Q: How does a binder grip a surface that mixes greasy side chains, charged groups and a stretch of strand backbone? The target is a UPF0033 domain-containing protein from Alphaproteobacteria, and the binder is a nanobody, numbered sequentially along its chain rather than by an antibody scheme.

Target: MQQIDVTGLKAPLPILKIRRALSAMAHDDVLMVVADDPDLVMVLPAFCEQAGHRLIMARQNGPCFYFELARGGATQKNTPHAFLQHAS

Starting nanobody: EVQLVESGGGLVQAGGSLRLSCAASGFTGVPDTWGWYRQAPGKQRVVVASITDGGRTSYSNSVKGRFTISRDNAKNTVYLQMNSLKPEDTAVYYCAKLLWERSDYGEDIKLYWGQGTQVTVSS

A: It has to cover nonpolar surface while finding partners for the polar groups it buries. Every structure and outcome here is computationally predicted, with no binding measurements behind it. Each mutant is compared with the parent sequence, meaning the best design so far.

Q: Take S58→M/W100→S. Binder S58 in CDR2 has no consistent partner, while W100 in CDR3 rests on target V41 and hydrogen-bonds to target Q60. What happens?

A: The mutant scores far below the parent sequence, and its placement on the target is uncertain. Losing the indole's bulk and hydrogen bond is a plausible cause, though the two changes cannot be separated.

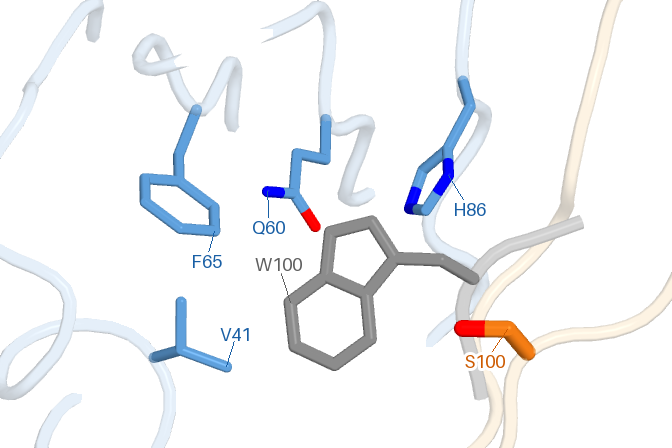
W100→S near target V41, Q60, F65 and H86, with the old side chain gray, the new one orange and target residues blue. Throughout, dashed lines are the polar contacts of just the one model drawn; the discussion ignores those that don't recur across predictions.

Q: What about I109→V? This CDR3 isoleucine nestles among target V41, A58, R59 and F65, and pairs its backbone with that of A58.

A: It scores below the parent sequence, without a dependable binding geometry. Valine is just one carbon smaller, which suggests that this spot needs close filling.

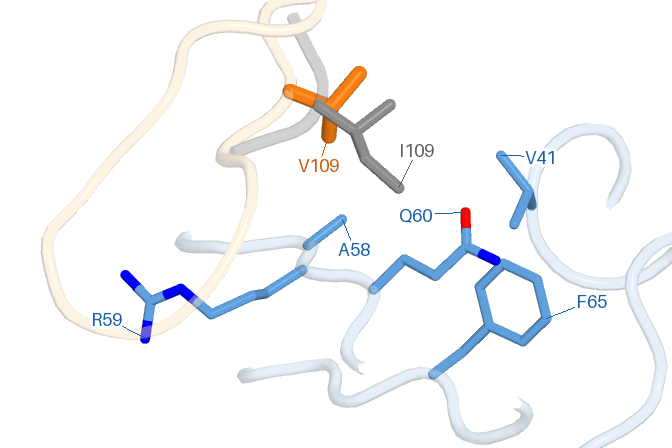
I109→V with target V41, A58, R59, Q60 and F65.

Q: In CDR3, L98 lies against target V41 and M42, and Y105 against target R59. How does L98→A/Y105→F fare?

A: This mutant scores above the parent sequence and takes its place. Both new side chains only graze the old partners, but the nanobody shifts, bringing its L4 onto target A87, its I109 onto target F83 and its L111 onto target M42. The benefit may come from that resettling, and neither change can be credited alone.

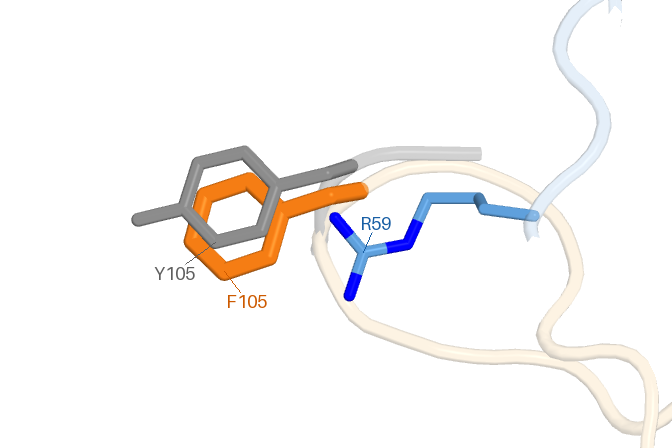
Y105→F beside target R59.

Q: T33 in CDR1 touches target M42. What does T33→W do?

A: It scores about level with the parent sequence, so threonine stays. The indole covers target P38, V41 and M42, but binder L4, I109 and Y112 lose their contacts with target A87, F83 and Q85, respectively. Gains and losses seem to cancel.

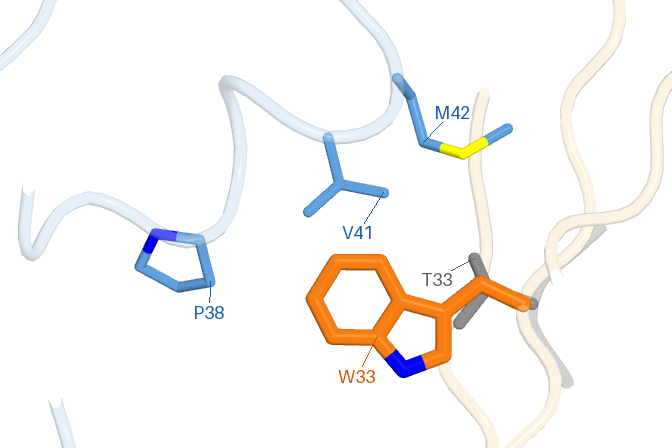
T33→W with target P38, V41 and M42.

Q: And Y112→W, where the CDR3 tyrosine leans on target Q85?

A: Tryptophan scores above tyrosine and joins the parent sequence. It spans target Q85, H86 and A87, although binder I109 leaves target F83. In this arrangement, the broader ring probably helps by covering more of the target's tail.

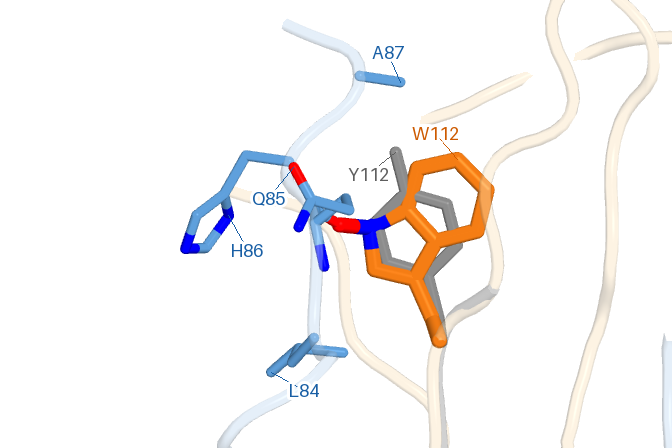
Y112→W with target L84, Q85, H86 and A87.

Q: Binder S103 and F105, both in CDR3, just brush target R59, and F105 also skims target N61. What comes of S103→D/F105→Y?

A: The pair scores far below the parent sequence, leaving no reliable complex to inspect. The starting design accommodates tyrosine at 105, so suspicion leans toward the added charge in an already acidic loop, but the contacts do not explain the drop.

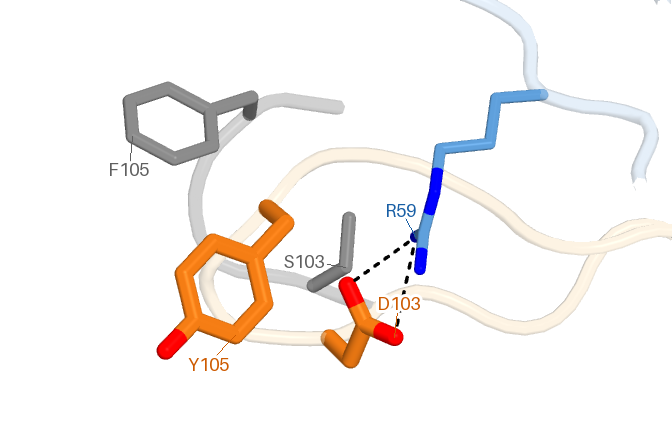
S103→D/F105→Y near target R59.

Q: Consider E107→L/W112→Y in CDR3. E107 shares a backbone hydrogen bond with target Q60, and W112 covers target Q85 through A87.

A: That scores far below the parent sequence, and where it would sit is unclear. Tyrosine undoes an earlier gain, while leucine might disturb the loop shape that supports backbone pairing. How the damage divides between them is unknown.

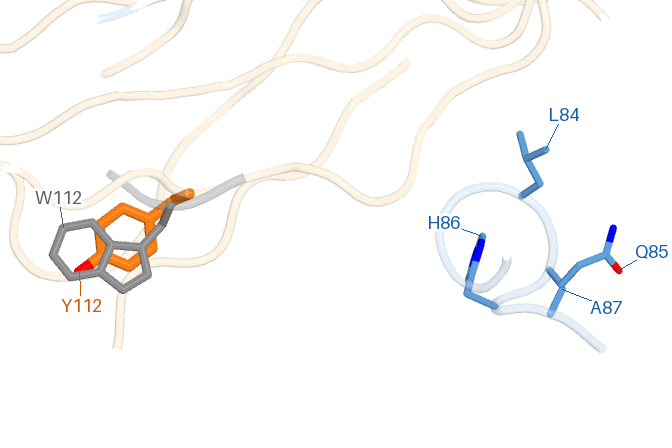
W112→Y with target L84, Q85, H86 and A87.

Q: How about S58→K/W100→F? Binder S58 now lightly meets target D39, while W100 presses on target V41 and Q60 and hydrogen-bonds to the latter.

A: The mutant scores below the parent sequence. Lysine lies against target D39 and forms a salt bridge, but phenylalanine keeps only a faint contact with target Q60. An extra ion pair apparently cannot make up for the indole's reach and hydrogen bond, though neither change appears alone.

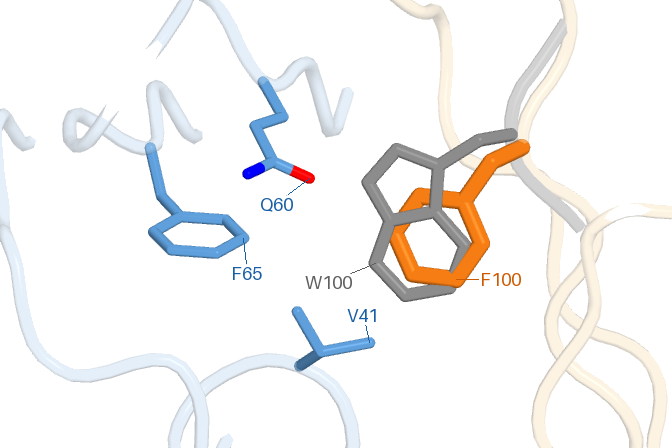
W100→F with target V41, Q60 and F65.

Q: E101 in CDR3 makes no lasting contact with the target. What is the effect of E101→W?

A: Far below the parent sequence is where it scores, with no trustworthy placement. No lost contact explains this. Perhaps a bulky aromatic in place of a charged residue alters the loop's conformation.

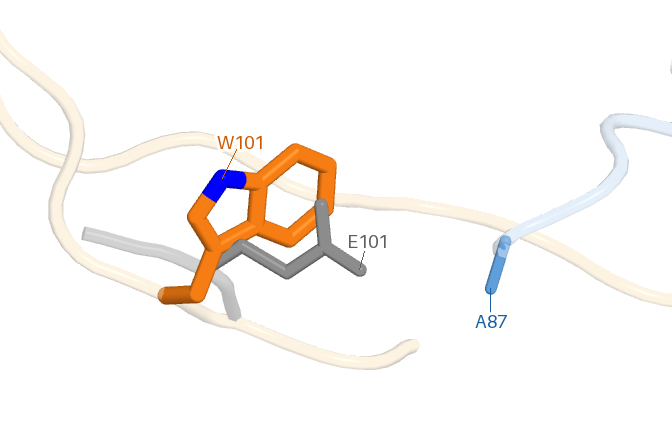
E101→W laid onto the parent sequence's pose, near target A87.

Q: Binder T33 still rests on target M42. How does T33→M compare?

A: Methionine scores above threonine and is carried forward. It reaches both V41 and M42 on the target, and binder I109 regains target F83. A flexible nonpolar chain probably fits this patch without the costs elsewhere that come with rigid tryptophan.

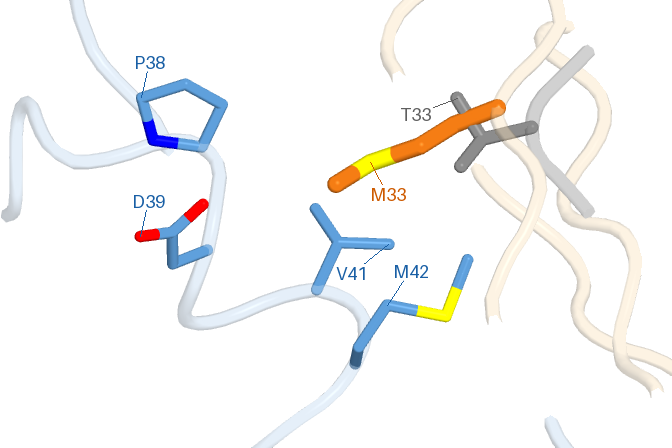
T33→M with target P38, D39, V41 and M42.

Q: Nearby in CDR1, G35 is only just in contact with target M42. What does G35→S bring?

A: It scores far below the parent sequence. Serine presses on target M42, but binder M33 loses target V41, binder L4 loses target A87, and binder S58 loses a hydrogen bond to target D39. Glycine likely leaves room that the target's methionine needs.

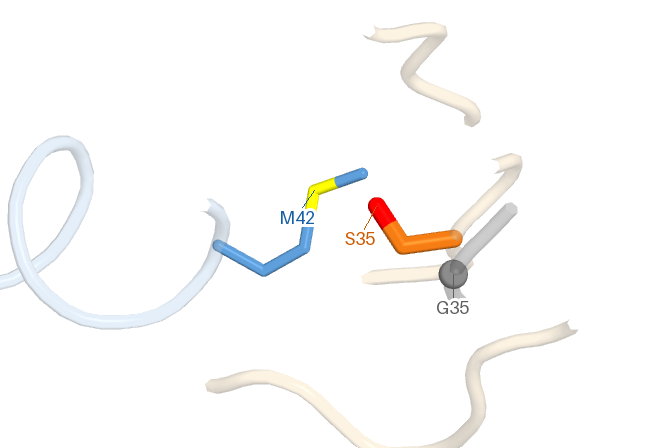
G35→S beside target M42.

Q: And P31→I, at a CDR1 position with no regular target partner?

A: The two score about the same, and the parent sequence keeps proline. Isoleucine finds no partner either, consistent with a position outside the interface.

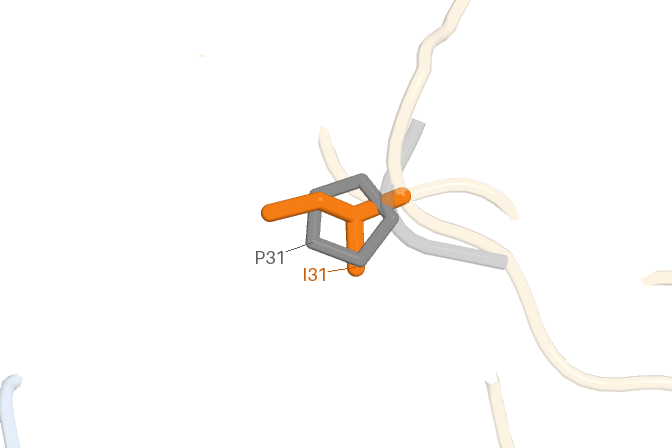
P31→I, with no target residue close enough to be drawn.

Q: R56 in CDR2 forms a salt bridge with target D39, and K110 in CDR3 grazes target F83. Where does R56→V/K110→M land?

A: It scores below the parent sequence. Valine has no stable contact, and methionine still only skims target F83. The lost salt bridge is a likely cost, although the mutant removes two positive charges at once.

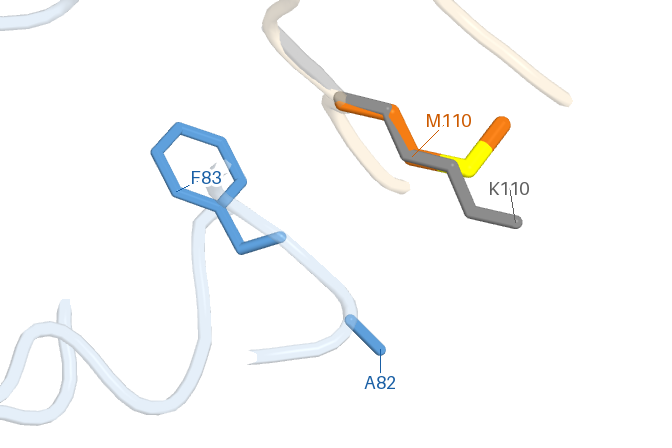
K110→M near target A82 and F83.

Q: What of I109→W/L111→I? Binder I109 touches target V41, A58, R59, F65 and F83. L111, also in CDR3, touches target M42, P45, F83 and L84, with backbone hydrogen bonds to target F83 and Q85.

A: This combination scores far below the parent sequence, and no convincing bound arrangement emerges. Tryptophan may overfill a snug site, or isoleucine's branching next to the backbone may upset the pairing at 111.

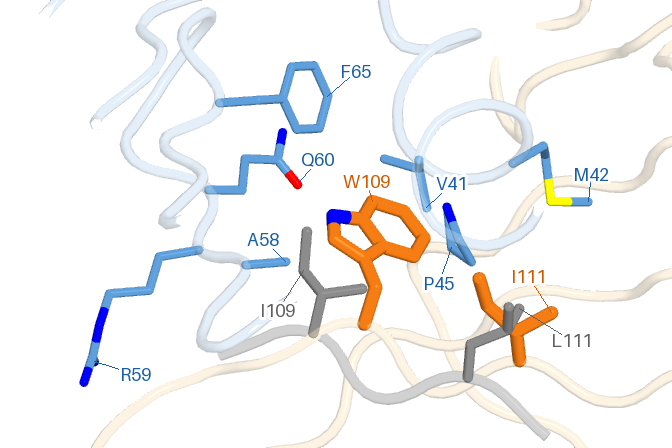
I109→W/L111→I with target V41, M42, P45, A58, R59, Q60 and F65.

Q: And I109→D alone, replacing the isoleucine that has those five neighbors and the backbone bond to target A58?

A: Aspartate scores far below isoleucine, with the nanobody's position unresolved. Burying a carboxylate among mostly nonpolar groups is probably too costly, even with target R59 nearby.

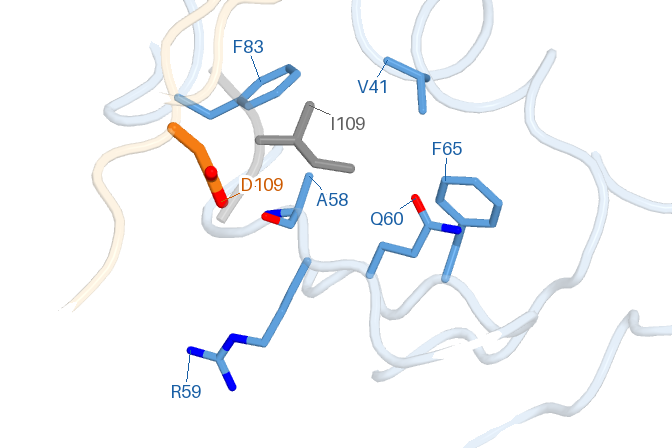
I109→D laid onto the parent sequence's pose, with target V41, A58, R59, Q60, F65 and F83.

Q: How does L111→Y/W112→Y fare? Binder L111 links target M42 and P45 to the tail at F83 through Q85, and binder W112 now rests on target Q85 and A87.

A: It scores above the parent sequence and replaces it. Binder Y111 gives up the tail to lie against target V41, P45, L55 and A58, hydrogen-bonding to the V41 backbone, while Y112 scarcely reaches target Q85. Framework Q44 and R45 gain hydrogen bonds with target Q50, and binder S50 meets target M42. Binder L4, V47 and I109 lose target A87, M42 and F83, respectively. Since tyrosine at 112 on its own ranks under tryptophan earlier, the ring and hydroxyl at 111 plausibly drive the gain, but the two changes may work together.

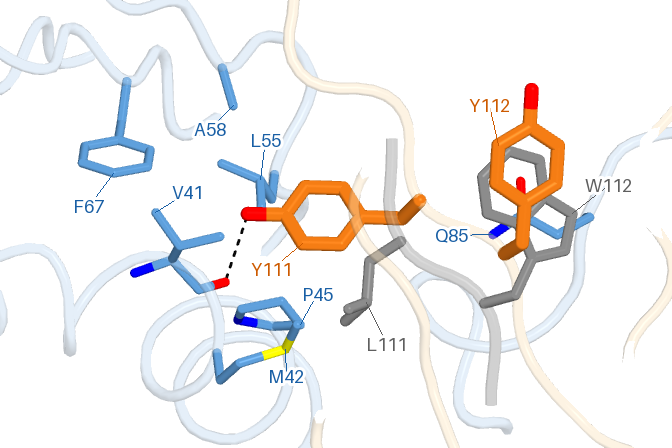
L111→Y/W112→Y with target V41, M42, P45, L55, A58, F67 and Q85.

Q: Which design ranks highest overall?

A: That one, which differs from the start by T33→M/L98→A/Y105→F/L111→Y, with position 112 back at tyrosine. It scores far above the starting nanobody, and its interface is predicted with confidence.

Final nanobody: EVQLVESGGGLVQAGGSLRLSCAASGFTGVPDMWGWYRQAPGKQRVVVASITDGGRTSYSNSVKGRFTISRDNAKNTVYLQMNSLKPEDTAVYYCAKALWERSDFGEDIKYYWGQGTQVTVSS

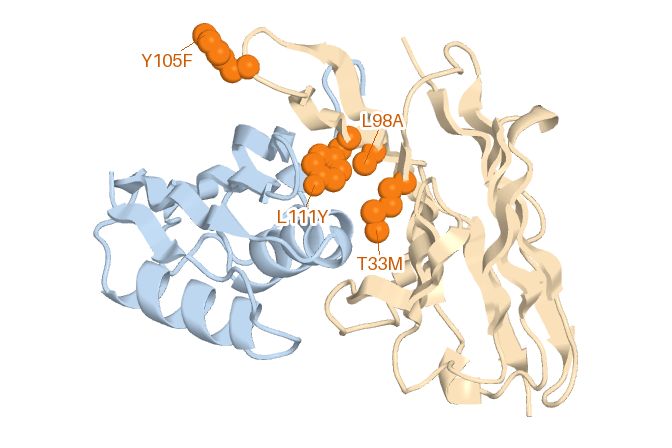
The final complex, with the target pale blue, the binder pale orange and side chains that differ from the start as orange spheres.

Q: So what does this target want from a binder?

A: The predictions favor close nonpolar cover over target V41, M42 and P45 and the neighboring strand. On the binder, that means flexible methionine at 33, isoleucine at 109, and aromatics that also hydrogen-bond, tryptophan at 100 and tyrosine at 111. The backbones of binder E107 and I109 pair with target Q60 and A58.

The framework completes the modelled interface, although no mutant probes it. Its Y37 hydrogen-bonds to the backbone of target M42, its Q44 and R45 engage target Q50, R45 also forms a salt bridge with target E49, and W113 covers target P45, F83 and Q85.

The predictions disfavor shrinking or charging binder I109, adding even a small side chain at G35, and putting tryptophan at 101. With less certainty, because those changes come in pairs, they also argue against enlarging I109, trimming W100, replacing R56 or E107 with a nonpolar residue, and adding an acid at 103. Extra contact appears to pay only when the surrounding interface can accommodate it.